# Shaping a minibinder against RecR

Our target is the DNA replication and repair protein RecR from Metamycoplasma hyosynoviae.

Target sequence: MDNEFYNSLFLKLSKIKSLSKKQVKAILLYFINSDETEITEINKLISKLNETIKKCVQCNLMQENEICKICSDHSRKNKLIVVNTDSEIEKFEALEIFNGKYYIFETLFRQPTKIKEENNDSFFDDIEKLTNLVNPRTEVILALNPTLEGQISMQYIKKYLLQKYKELNIFQLSIGLPINGNVEYADPITLKQALINKQKL

Starting minibinder sequence: GKTVEEIQEEYKDKISDEELIELIINYGFEFVKEGRREEALKVREFLLDRGKISPNLSEALSLVADQIQELLENQ

This is the structural model for those sequences.
Amino acid sequence: MDNEFYNSLFLKLSKIKSLSKKQVKAILLYFINSDETEITEINKLISKLNETIKKCVQCNLMQENEICKICSDHSRKNKLIVVNTDSEIEKFEALEIFNGKYYIFETLFRQPTKIKEENNDSFFDDIEKLTNLVNPRTEVILALNPTLEGQISMQYIKKYLLQKYKELNIFQLSIGLPINGNVEYADPITLKQALINKQKL
Amino acid sequence: GKTVEEIQEEYKDKISDEELIELIINYGFEFVKEGRREEALKVREFLLDRGKISPNLSEALSLVADQIQELLENQ
């Protein structure tokens, strides 16, 4: 479509890696076909999301406060599960199977290719933020997805945590899950077993 | 139980090299959990050999291979 607003919005939404070209077009068609009242409400809601949703300064959970309710809960044990997304936190909390805190690790170690080298500064900044949240007595449970990049990332996290805290207890949850299993899709019984059977690294 | 060679044969021409490495790493941890020491050591060797062919992955795969070795030594 040769319309400046359509083209500009298409480009902005196309930055979302998980959306196909077809999906972006469907979203734009929805906006075009909506009446003025609905569009006005959508615009207001988008602005309110941007204004009210914040990343927890400690664990990166998206919520309304500077520090999330979990990080502010002093009754929780000195145990930390490191996950990729808020979905995993929601699952552990809904099942009530863990009484510690969480850290959302936002980056993955990016492998250089034959064509391009990768910058891992943000990955190592993420590790530094994580290391500042733990102490020598913290039980750290690594629960990143067991993809190649996730496995590599967890080994780098282990390496850097042990450099700072020589005796730190670090575990990997995925060792207790079925092959190719991840936390988001694990059934409740399997996830409880993995927490019981986790292997110290 | 499957062997490293059976896994490679089963998945040849079906998945990418990166996906195969990923699968074999996850089997390596399973072998450790099952007490299949010799098969877990084959995974370690596979990772080290792949690091020689792909220098850009050498350190990363070595870290994973070392983890498998450490887990076996703690049994």

Every structure and every shift in binding described here comes from computation, and none has been checked by experiment.

## Helix 2 and its partner, helix 4

We begin with two replacements, E22F in the binder's helix 2 and N56M in its helix 4. The predicted binding call is a large loss. In the starting design, binder E22 rests against target T147 and L148, while binder N56 lies against target P112 and hydrogen-bonds to its backbone. The mutant cannot be placed on the target with confidence, so we have no new contacts to read. The ring may be too bulky, and a methionine side chain cannot supply that hydrogen bond, but we cannot divide the blame. We keep the starting sequence as our working design.

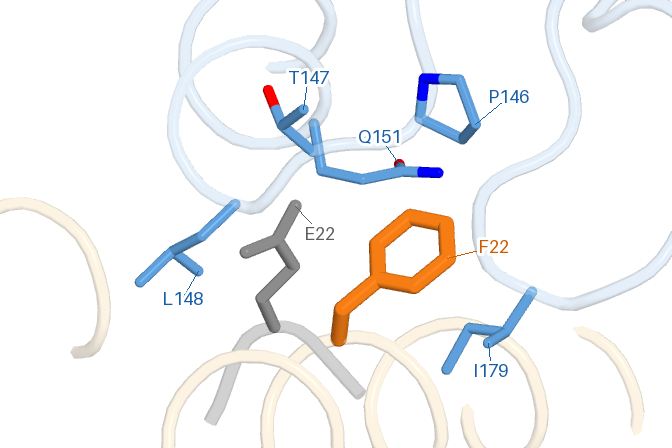
The E22F replacement near target P146, T147, L148, Q151 and I179, with the old side chain gray, the new one orange and target residues blue. In every panel, a dashed line is a polar contact in that particular model; the text goes by what most predictions agree on, which may be fewer bonds.

Now take E18R, also in helix 2. Its predicted effect on binding is favorable. Binder E18 hydrogen-bonds to target Q111, but it also holds a negative charge close to target E149. Arginine gives up the hydrogen bond, keeps the contact with target L148, and forms a salt bridge with E149. Turning repulsion into attraction is the likely benefit, and R18 enters the working design.

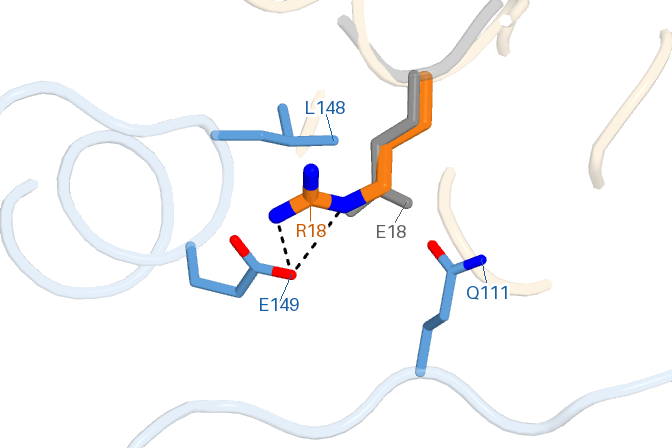
The E18R replacement beside target Q111, L148 and E149.

The next mutant pairs I25V in helix 2 with E70M in helix 4. Relative to the working design, it is predicted to be a poorer binder. The smaller valine still reaches target Q151, but methionine only grazes target K158, where glutamate makes a salt bridge. Elsewhere, binder I21 gains contact with target L148, and binder L63 loses target Q155. The missing salt bridge is a natural suspect, although the valine may contribute. We keep neither replacement.

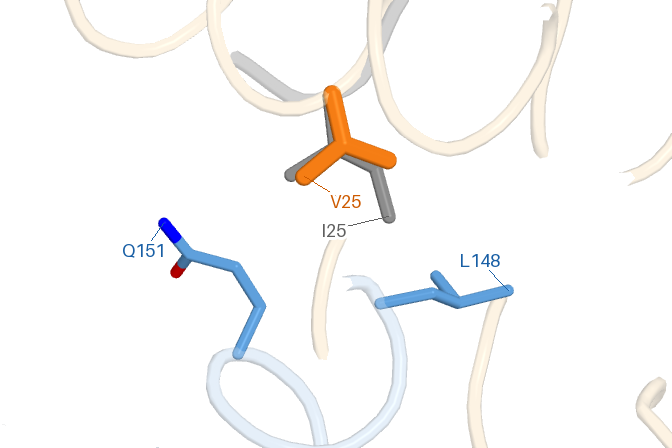
The I25V replacement with target L148 and Q151.

## Helix 4 along the target helix

Consider V64L, in helix 4. The computed binding call is a gain. Binder V64 scarcely reaches target Q155, whereas leucine, a carbon longer, settles against both Q151 and Q155. Notice that these neighbors are polar: glutamine has a hydrocarbon stem on which a nonpolar side chain can rest. Leucine probably fills spare room here, and it generally suits a helix better than valine does. We carry L64 forward alongside R18.

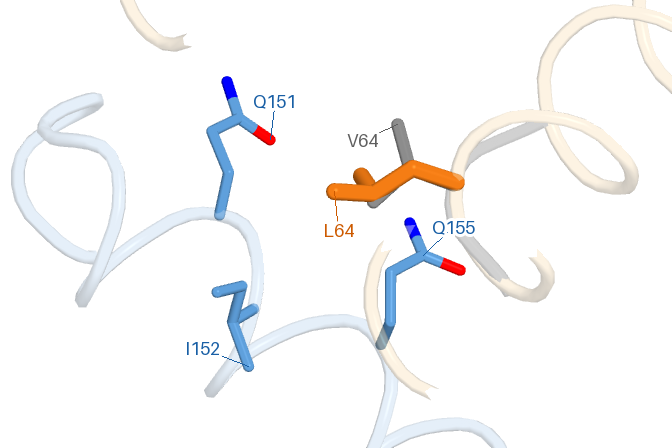
The V64L replacement among target Q151, I152 and Q155.

A turn farther along we have Q67L, and its modelled effect on binding is detrimental. Binder Q67 lies against target Q155 and L201 and hydrogen-bonds to target K158. Leucine retains only Q155, and a new contact between binder E30 and target I179 apparently does not compensate. This position seems to need glutamine's reach and its amide oxygen, which can accept a hydrogen bond from lysine. Q67 stays.

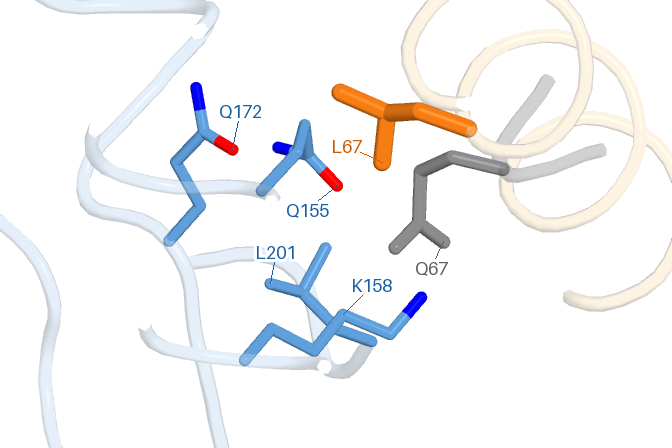
The Q67L replacement with target Q155, K158, Q172 and L201.

What about L64S together with E70Q, both in helix 4? We expect a far poorer binder than the working design. The modelling finds no reliable arrangement for this complex, so we can only reason from what is removed. Serine is probably too small to cover target Q151 and Q155 as binder L64 does, and neutral glutamine cannot reproduce the salt bridge from binder E70 to target K158. Either or both could matter, and we discard the pair.

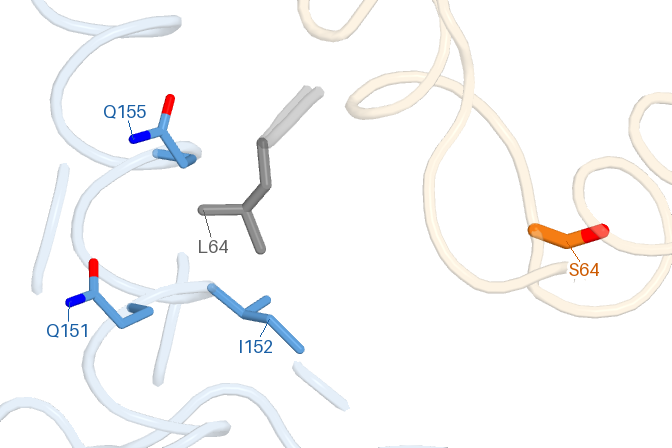
The L64S replacement, laid onto the earlier design's pose, with target Q151, I152 and Q155.

Next come E30W in helix 2 and L63Q in helix 4. The predicted call is a loss. Binder E30 only brushes target L177, while tryptophan lies against target S174 and G176. Binder L63 leans on target Q155 and Y156, while glutamine meets target I152, hydrogen-bonds to Y156 and makes a backbone hydrogen bond with Q155. Binder L23, Y27 and K33 pick up contacts too.

However, binder E59 loses its packing and hydrogen bond with target Y156 and its salt bridge with target K159. That may outweigh all the additions, though we cannot say which replacement is responsible. The working design is unchanged.

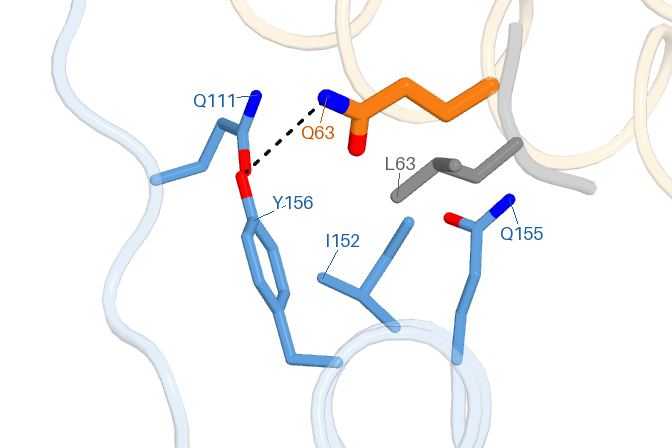
The L63Q replacement with target Q111, I152, Q155 and Y156.

## A binder loop and the patch at target L148

We move to D13G, in a binder loop. Its computed effect on binding is neutral. Neither aspartate nor glycine makes lasting contact with the target, which plausibly explains why removing a charged side chain matters so little. We retain D13.

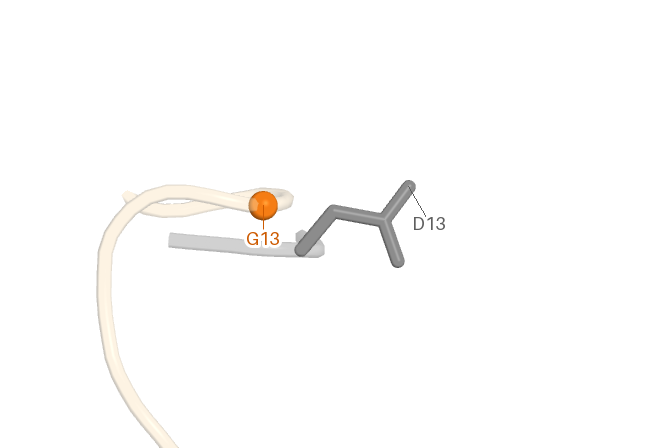
The D13G replacement, with no target residue near enough to draw.

Back in helix 2, I21L gives a binder predicted to be about equivalent to the working design. Isoleucine only skims target L148, and leucine makes fuller contact. Binder Q67 also settles against target K158, and binder L71 against target Q199 and L201. These extra contacts bring no clear benefit, so I21 stays in place.

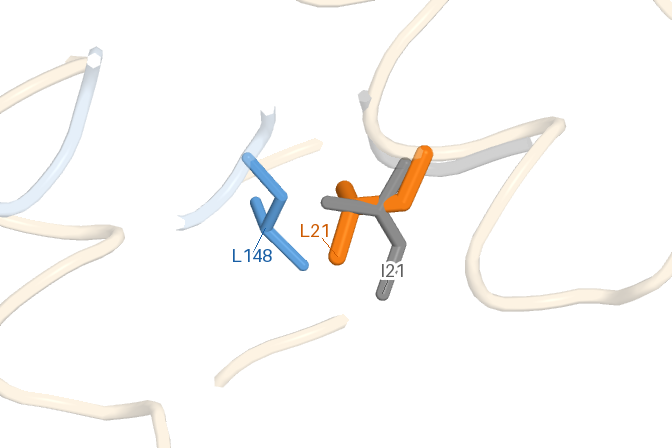
The I21L replacement beside target L148.

Now combine I21L with I24M, in the same helix. The modelled binding call is a gain. Again binder L21 meets target L148, and binder Q67 rests on target K158. Because I21L alone is neutral, the difference points to I24M, by itself or in concert with L21. Yet position 24 holds no steady contact with the target as either isoleucine or methionine, so the contacts do not explain the result. Both replacements join the working design.

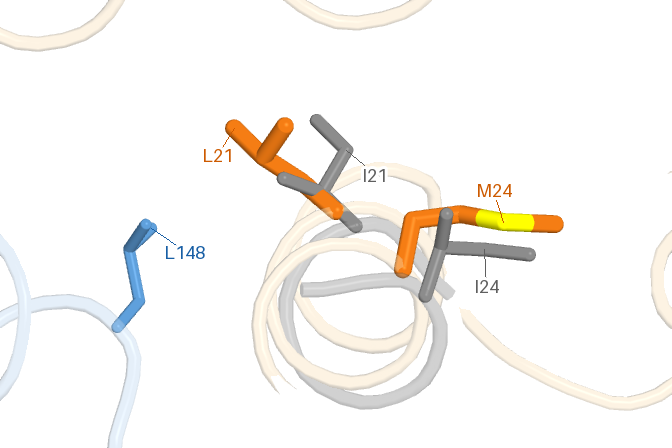
The I21L and I24M replacements with target L148.

## Binder positions 67 and 29, around target Q151 and Q155

We return to helix 4 with Q67H. Its predicted effect on binding is strongly detrimental. Histidine keeps target Q155 and L201 but loses glutamine's packing and hydrogen bond with target K158. The disturbance reaches helix 2, where binder N26 loses its hydrogen bonds to target Q151 and the P146 backbone, and binder Y27 leaves target L177. A rigid ring in place of a flexible amide may alter how both helices sit. We keep Q67.

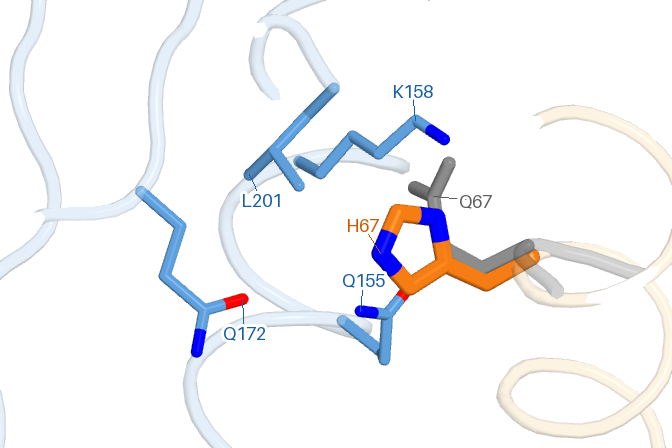
The Q67H replacement with target Q155, K158, Q172 and L201.

Suppose Q67H comes with L21I, restoring the original isoleucine. Relative to the working design, this is computed to be a far poorer binder. Binder I21 still touches target L148, but H67 holds only target Q155, and the binder shifts on the target. Binder A60 and L64 find target F109 and I152, respectively, while binder I25 leaves target Q151 and binder N26 again loses its hydrogen bonds. Since Q67H alone fares similarly, histidine is the likely cause. Neither replacement is kept.

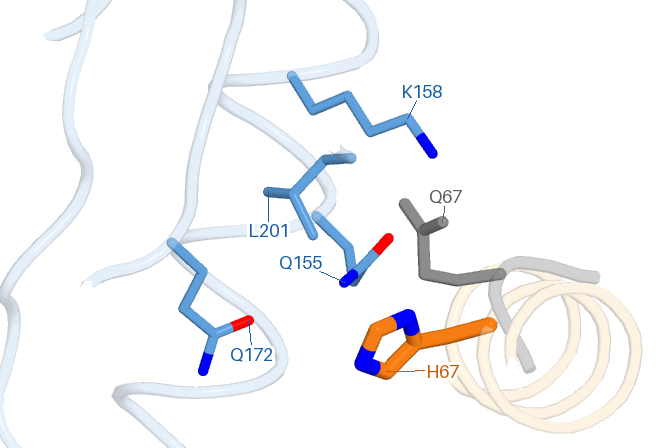
The Q67H replacement in the mutant carrying L21I, with target Q155, K158, Q172 and L201.

Over in helix 2, take F29Y. The predicted binding call is essentially no change. The ring still rests on target Q151, and the added hydroxyl hydrogen-bonds to target Q155. Binder Q67 also gains a hydrogen bond to Q155, while losing its packing on target K158. Polar groups must give up water to bond with each other, so these exchanges may roughly cancel. We stay with F29.

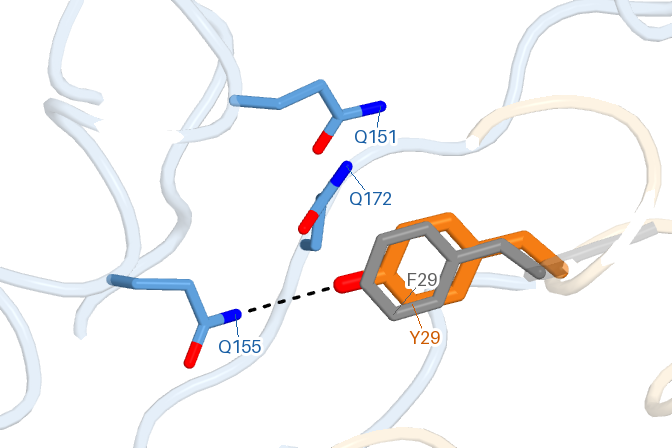
The F29Y replacement with target Q151, Q155 and Q172.

At the same position, F29L has a detrimental effect on computed binding. Where phenylalanine sits against target Q151, leucine makes only glancing contact with Q151 and Q172. Binder Q67 lets go of target K158 and hydrogen-bonds to target Q155 and Q172 instead. Being nonpolar seems insufficient here without the ring's breadth, and we set this mutant aside.

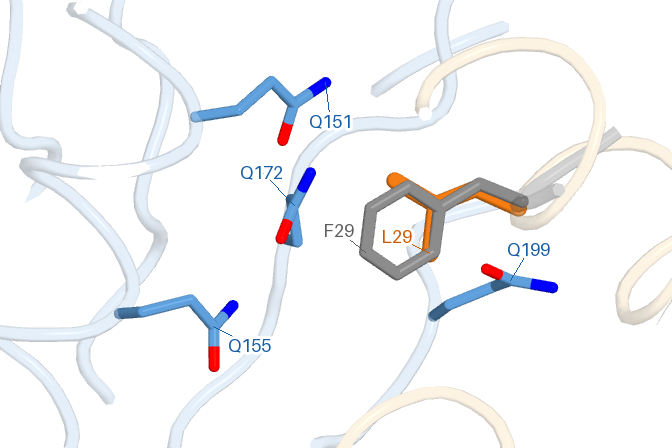
The F29L replacement with target Q151, Q155, Q172 and Q199.

With F29S, we expect a poorer binder than the working design. Serine loses target Q151 and hardly reaches target I175. Packing also disappears between binder Y27, L64 and Q67 and target L177, Q151 and K158, respectively, although Q67 gains a hydrogen bond to target Q155. This suggests that the ring supports its neighbors' contacts as well as making its own. F29 remains.

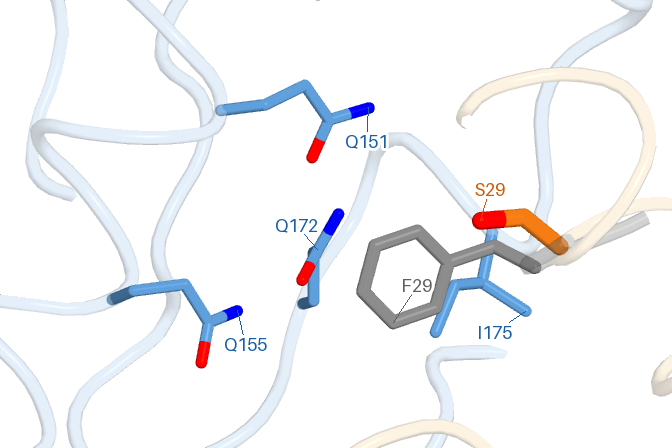
The F29S replacement with target Q151, Q155, Q172 and I175.

Now put F29L and Q67H together. The computed binding call is a loss. Binder L29 only grazes target Q151, and binder H67 touches and hydrogen-bonds to target Q155 but gives up K158 and L201. Binder N26 loses its hydrogen bonds, and binder Y27 its contact with target L177. Binder A60 gains target F109, while binder E22 comes near the like charge of target E149. The setback is smaller than with Q67H alone, which the contacts do not explain. We adopt neither replacement.

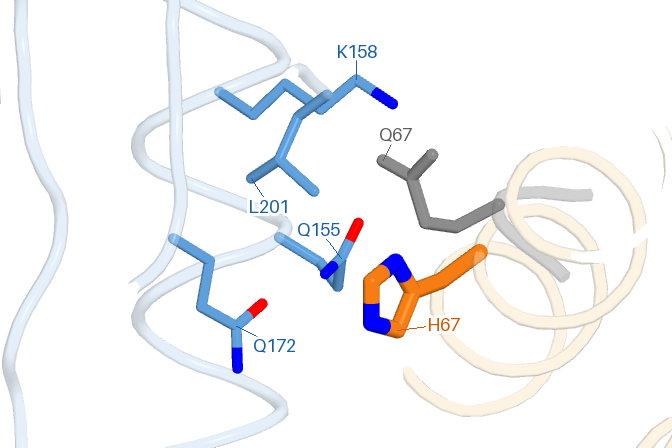
The Q67H replacement in the mutant carrying F29L, with target Q155, K158, Q172 and L201.

## The whole interface

Our best design carries E18R, I21L, I24M and V64L. It is predicted to bind far better than the starting design, and its interface is modelled with confidence.

Its sequence: GKTVEEIQEEYKDKISDRELLELMINYGFEFVKEGRREEALKVREFLLDRGKISPNLSEALSLLADQIQELLENQ

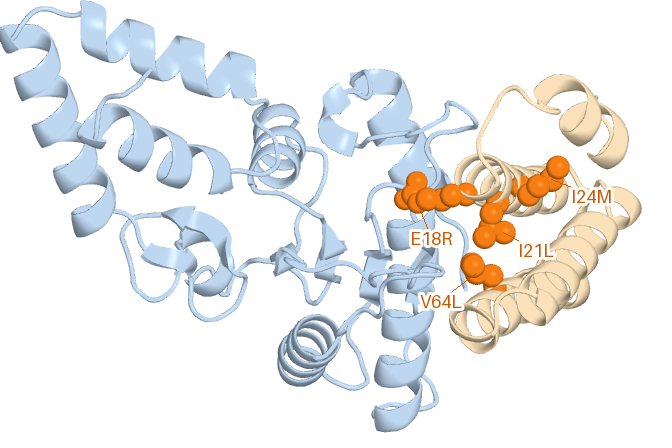
The final complex, with the target pale blue, the binder pale orange and the side chains that differ from the start as orange spheres.

So what does this target want? The predictions favor complementary charges around a well-packed center: binder R18 opposite target E149, and binder E59 and E70 opposite target K159 and K158. In the center, they favor leucine at binder position 64, against target Q151 and Q155, and an aromatic ring at 29, either phenylalanine or tyrosine. They also favor binder L21, against target L148, when M24 accompanies it.

Among polar contacts, the predictions favor glutamine at binder position 67, bonded to target K158, and arrangements that keep binder N26 bonded to target Q151 and the P146 backbone. Binder E22, I25, N56, L63 and E70 look worth preserving, although the evidence for each comes only from paired replacements.

The predictions argue against an acidic side chain beside target E149, leucine or serine at binder position 29, and leucine or histidine at 67. They also warn us against judging a replacement by the contacts it adds without checking which ones it costs elsewhere.